# Side-chain swaps in a minibinder against a HypC/HybG/HupF chaperone

The target was a bacterial hydrogenase formation chaperone of the HypC/HybG/HupF family.

Target sequence: MCLAIPAKVISVEGKLATVELAGTRAQARLDALGEEVRAGDWLLIHTGFAIRRLDPQDAQETLKLFDELFSSLEREDAG

Starting binder: SRETRRRIVEIAKKLLYRQYGGMDVREIVRILEELSRENPVSFYASEDSPRSVIRLMDALENGDVDAAYRIIRRFYNASREFWRRYRAQ

All structures and binding outcomes here were computed by a model, not measured.

## Around the target's N-terminus

Candidate 1 swapped binder L to A at position 16, which had rested against target L3, and S to F at position 79, which had only grazed target F70. It ranked better and became the parent, the best design so far and the base for further swaps. A16 nearly left L3, but F79 packed against target M1 and F70, plausibly filling hydrophobic space that serine could not.

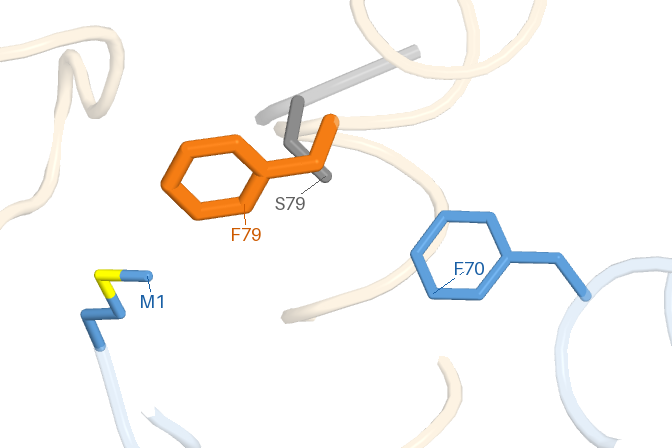
S to F at position 79 beside target M1 and F70, with the old side chain gray, the new one orange and the target blue. In every panel, a dashed line is a polar contact in that particular model; only those that persist from model to model count as bonds in the text.

Candidate 2 combined P to A at position 50, F to M at 75 and Y to L at 86. The old residues had touched, respectively, target H46 and T47; M1, C2, L3, F66 and F70; and A22. Binding was predicted to diminish, so the parent stayed. A50 made little contact, M75 lost F66 and F70, and L86 shifted to target T24. Thinner packing may explain it.

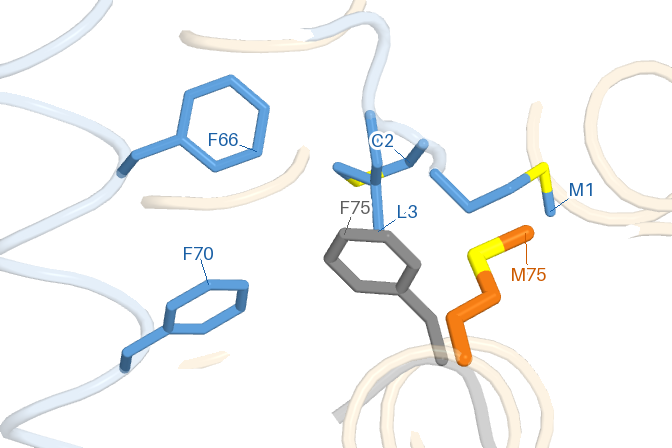
F to M at position 75, with target M1, C2, L3, F66 and F70.

Candidate 3 changed Q to V at position 19, G to R at 21 and Y to R at 76. Q19 had touched target L3, A4 and L44, G21 had a backbone hydrogen bond to target R52, and Y76 lay against target F70, L73 and E74. This was a predicted gain and the new parent. V19 still packed on A4 and L44, while R21 formed a salt bridge with target D58. R76 paired with target E74 and D77 and still leaned on F70 and L73. Arginine probably suited this mix of acidic and hydrophobic neighbors.

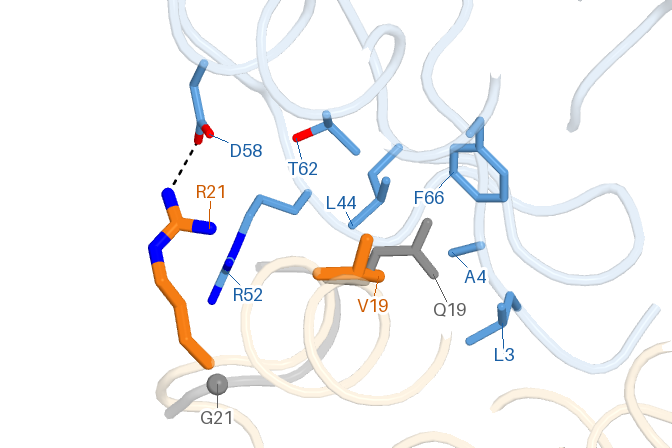
Q to V at position 19 and G to R at 21, near target A4, L44, R52 and D58.

Candidate 4 swapped V to H at position 53, I to T at 72 and F to Y at 82. V53 had packed on target C2 and H46, I72 on target L73, and F82 had brushed target A26. It ranked worse. H53 added hydrogen bonds to the target's N-terminal backbone and H46, T72 touched target L69, and Y82 had no stable partner. Binder Y20 lost target A4 and I51, suggesting that the new bonds came at a neighbor's expense.

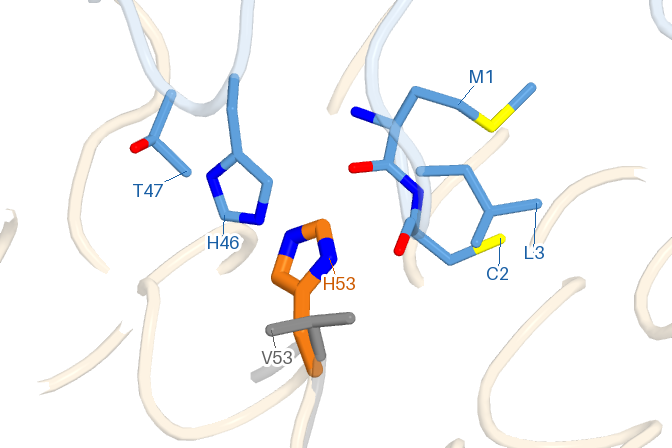
V to H at position 53, with target M1, C2, L3, H46 and T47.

Candidate 5 carried N to L at position 39, beside target R29; P to A at 50, against target H46 and T47; and F to M at 75, amid target M1, C2, L3, F66 and F70. Predicted binding hardly moved, and the parent was kept. L39 added target D31, while A50 loosened and M75 held only C2 and L3. Gains and losses may have cancelled.

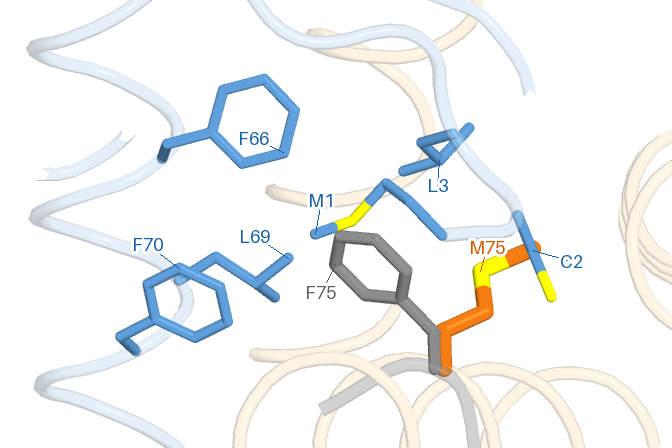
F to M at position 75, near target C2, L3, F66 and F70.

Candidate 6 changed R to E at position 21, which had paired with target D58, L to F at 56, on target L3, and F to L at 75, between the target's N-terminus and F66 and F70. It was less likely to bind, by the model. F56 moved to target C2, and L75 kept just M1 and L3. E21 lost the salt bridge, and an acid was probably ill suited near D58.

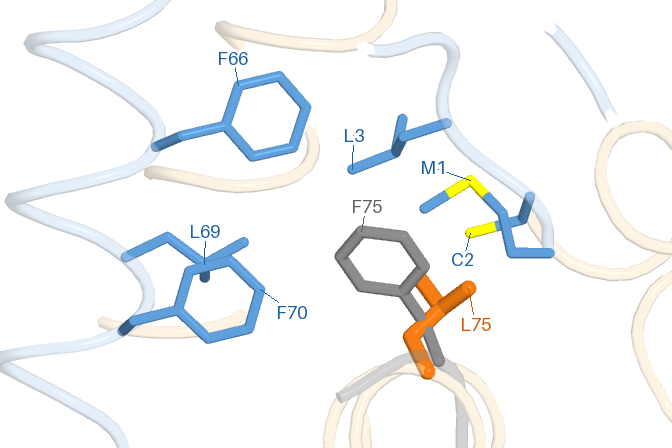
F to L at position 75, near target M1, L3, F66 and F70.

## Along the target's helical face

Candidate 7 swapped L to M at position 15, G to F at 22 and L in place of F at 79. L15 had packed on target L3, L65 and F66, G22 had skimmed target R52, and F79 had met target I5, A22 and F70. A predicted loss followed. M15 traded L3 for L69, F22 found no lasting contact, and L79 lost A22. Which swap mattered was unclear.

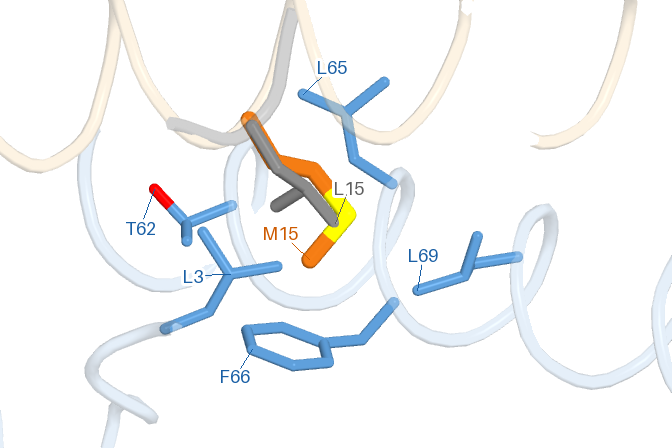
L to M at position 15, among target L3, L65, F66 and L69.

Candidate 8 made R to A at position 18, V to E at 41 and R to K at 76. R18 had salt bridges with target D58 and E61 and a hydrogen bond to T62, V41 had grazed target R29, and R76 had paired with target E74 and D77. It was predicted to bind worse. K76 preserved arginine's contacts and E41 had none, while A18 offered only a backbone bond to target R52. Losing R18's polar network seemed the likeliest cause.

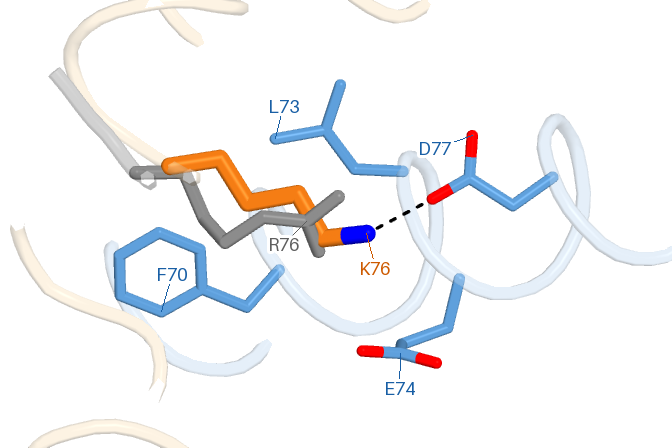
R to K at position 76, with target F70, L73, E74 and D77.

Candidate 9 changed I to V at position 8, M to E at 23 and Y to E at 44. These had packed, in turn, on target S72, L73 and E76; I51 and R52; and M1 and L21. It ranked below the parent. V8 lost E76, E23 scarcely reached R52, and E44 disengaged. Glutamate was probably a poor substitute for hydrophobic packing.

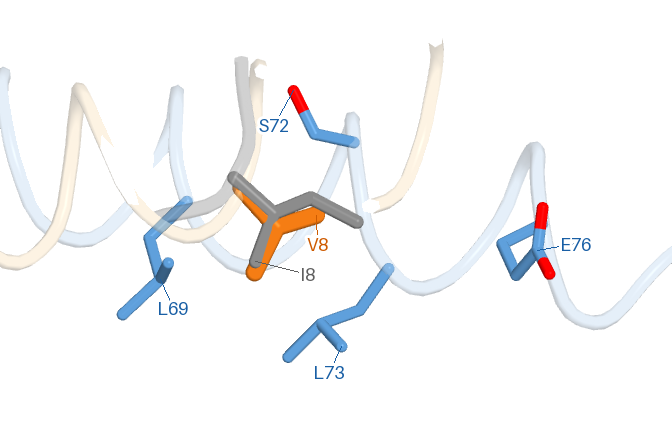
I to V at position 8, beside target S72, L73 and E76.

## The target's strands and the binder's loops

Candidate 10 swapped V to I at position 19, on target A4 and L44; N to Y at 39, on target R29; and F to P at 43, which had spanned target L21, A26, Q27, I45 and G48. It ranked about level, leaving the parent in place. I19 also reached target L3, T62 and F66, and Y39 added D31, perhaps offsetting P43's loss of contact.

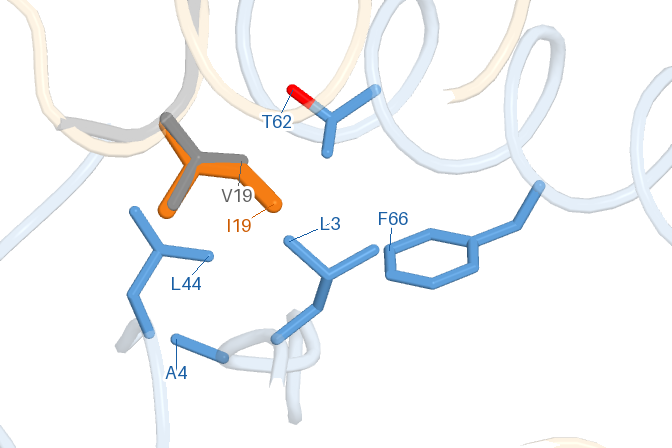
V to I at position 19, among target L3, A4, L44, T62 and F66.

Candidate 11 combined R to K at position 5, paired with target E76; F to L at 43, on that same L21 patch; and F to L at 79, on target I5, A22 and F70. Predicted binding was essentially unchanged, and the parent stood. K5 barely met E76, L43 disengaged, and L79 touched target M1 and I5. The lost contacts were apparently dispensable in this combination.

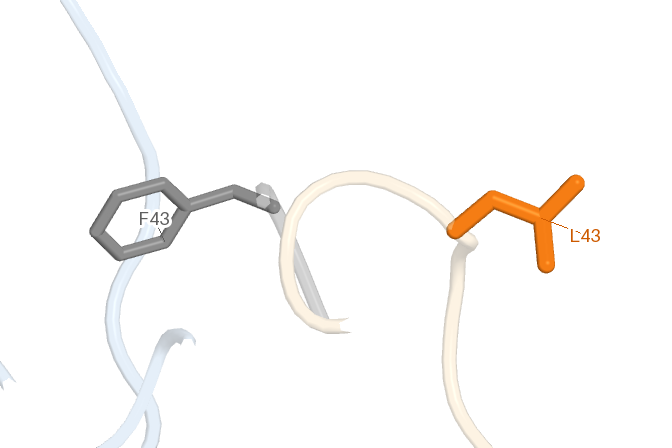
F to L at position 43, with the old binder laid onto the new pose and no target residue close enough to draw.

Candidate 12 made L to I at position 15, F to M at 75 and W to L at 83. L15 had touched target L3, L65 and F66, F75 the N-terminus, F66 and F70, and W83 target T24. The swaps were predicted to boost binding and were carried forward. I15 added target L69, M75 kept M1, C2 and L3, and L83 moved to target A22. Binder Y20 regained a hydrogen bond to target C2's backbone. Since M75 had also appeared in worse and level candidates, its partners may have made the difference.

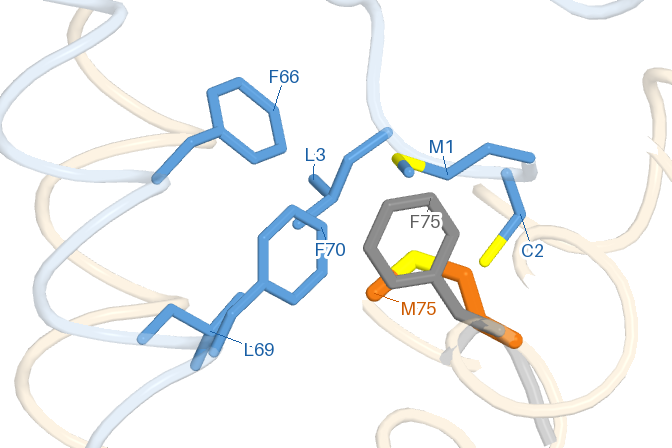
F to M at position 75, shown with target M1, C2, L3, F66, L69 and F70.

Candidate 13 changed N to W at position 39, Y to A at 44 and L to I at 83, which had touched target R29, T47 and A22, respectively. It ranked much like the parent and was set aside. W39 stayed on R29, A44 nearly left T47, and I83 shifted to target T24, suggesting tolerant sites.

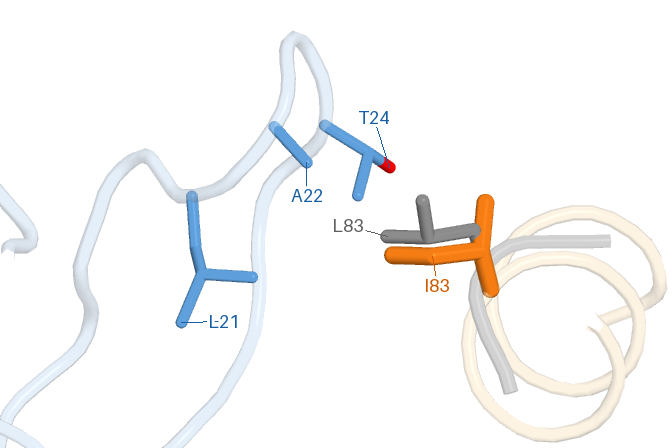
L to I at position 83, near target L21, A22 and T24.

Candidate 14 swapped S to L at position 36, lightly touching target R29 and F49, and N to H at 39, packed and backbone-bonded to R29. Neither gain nor loss was predicted, so the parent remained. L36 packed on F49, and H39 stayed against R29 without the bond. Extra bulk here apparently offered little.

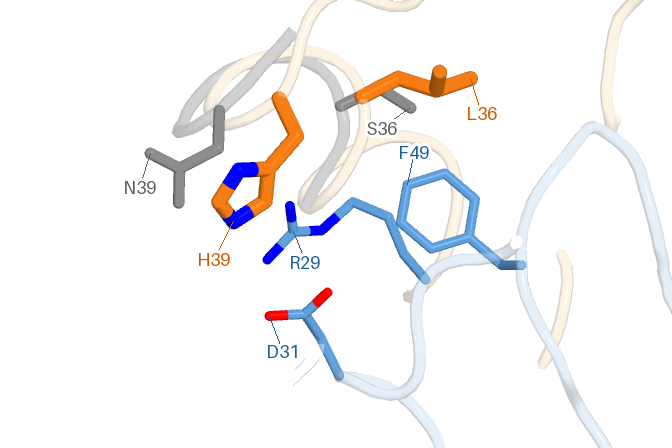
S to L at position 36 and N to H at 39, with target R29, D31 and F49.

## The binder's helices against the target

Candidate 15 carried I to L at position 11, on target E68 and L69; R to F at 80, paired with target E74; and Y to W at 86, grazing target T24 and R25. It was about as likely to bind, by the model, and was not kept. L11 held the same partners, W86 packed on T24 and Q27, and F80 exchanged its salt bridge for target F70, possibly an even trade.

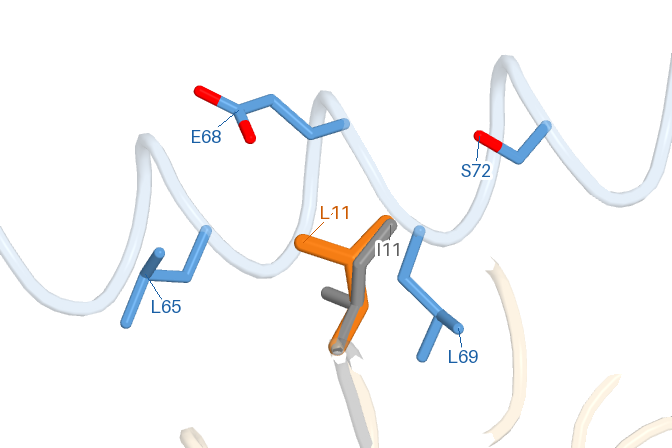
I to L at position 11, near target L65, E68, L69 and S72.

Candidate 16 made V to L at position 19, on target A4 and L44; Y to P at 44, on target T47; and N to R at 62, which had no stable partner. It ranked far worse. L19 added target T62 and F66, P44 and R62 made no lasting contact, and binder Y20 and S52 lost target C2. These contacts hardly explained so large a drop, though proline may have distorted the loop.

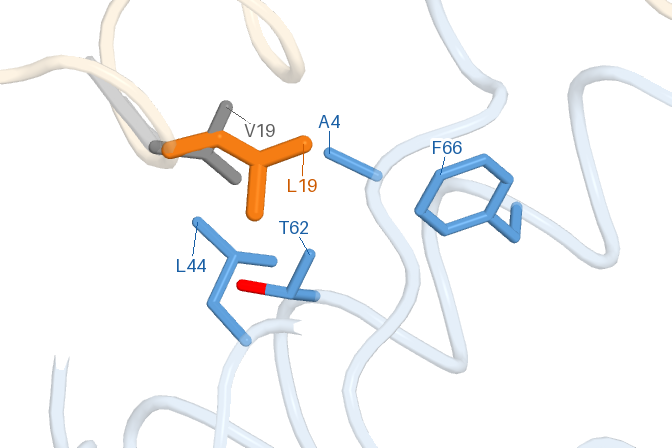
V to L at position 19, with target A4, L44, T62 and F66.

Candidate 17 restored starting residues: I to L at position 15, V to Q at 19 and R to Y at 76. I15 had packed on target L3, L65, F66 and L69, V19 on A4 and L44, and R76 had paired with D77. The result was a predicted loss. L15 kept its partners and Q19 added a hydrogen bond to A4's backbone, but Y76 lost the salt bridge and binder Y20 its bond to target C2. Either loss could have contributed.

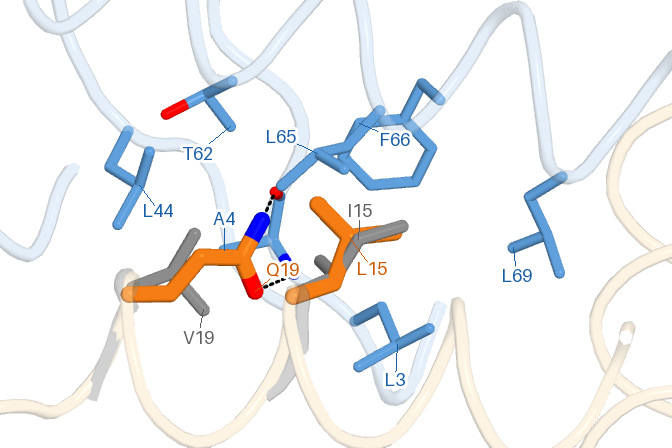
I to L at position 15 and V to Q at 19, near target L3, A4, L44 and F66.

Candidate 18 revisited V to H at position 53, on target C2 and H46, and I to T at 72, on target L69 and L73. It was predicted to bind worse. H53 kept only H46, T72 only L69, and binder Y20 lost its bonds to target C2 and A4. As in candidate 4, this more polar pair seemed to unsettle Y20.

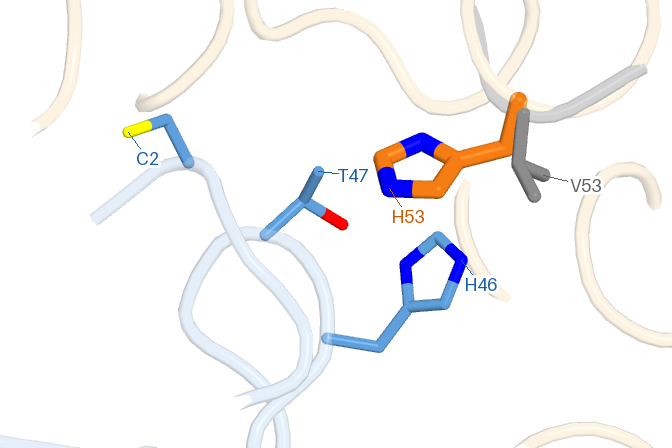
V to H at position 53, beside target C2, H46 and T47.

Candidate 19 changed L to T at position 56, Y to L at 69 and I to L at 72. These had touched target L3; E76; and L69 and L73. It ranked worse. T56 added target C2 and L72 kept its partners, but binder L69 lost E76 and Y20 its bond to C2, which may have outweighed the added contact.

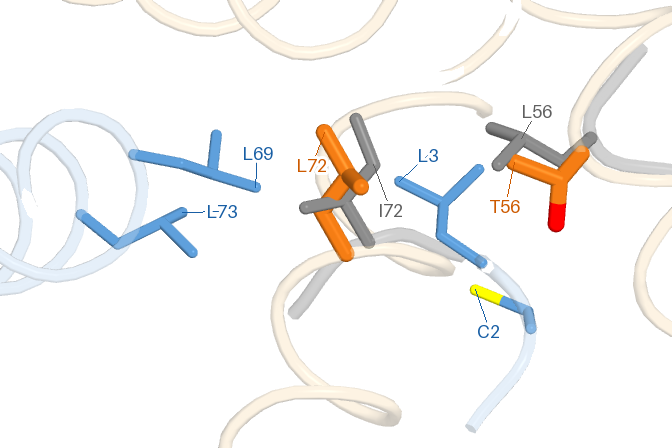
L to T at position 56 and I to L at 72, with target C2, L3, L69 and L73.

## What the target wants from a binder

The best design was candidate 12, which accumulated the swaps of candidates 1, 3 and 12. It ranked far better than the start, with a confidently predicted interface.

Final binder: SRETRRRIVEIAKKIAYRVYRGMDVREIVRILEELSRENPVSFYASEDSPRSVIRLMDALENGDVDAAYRIIRRMRNAFREFLRRYRAQ

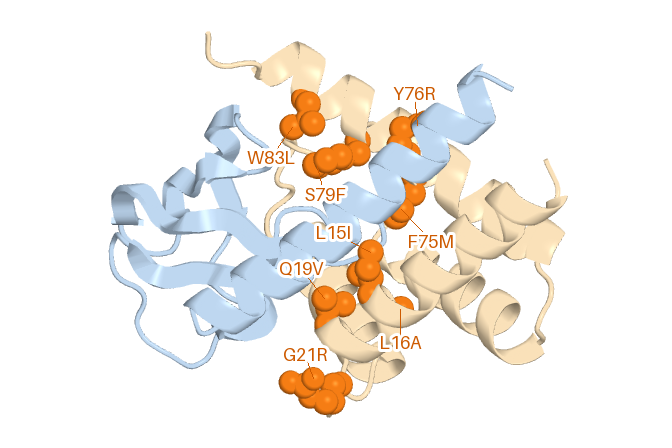
The final complex, with the target pale blue, the binder pale orange and side chains that differ from the start as orange spheres.

Swaps came in groups, so individual preferences remained inferences. The predictions favored hydrophobic coverage of the target's N-terminus and its L65, F66, L69, F70 and L73 face, supplied by binder I8, I15, I72, M75 and F79. They favored a beta-branched hydrophobic residue at binder position 19, against target A4 and L44, with binder Y20 free to bond to the backbone of target C2 and A4. Positive side chains at binder 18 and 76 suited the target's D58/E61 and E74/D77 patches.

Binder positions 36, 39 and 43 appeared tolerant. The predictions argued against removing binder R18, placing glutamate at 21, 23 or 44, pairing H53 with T72, and especially combining L19, P44 and R62.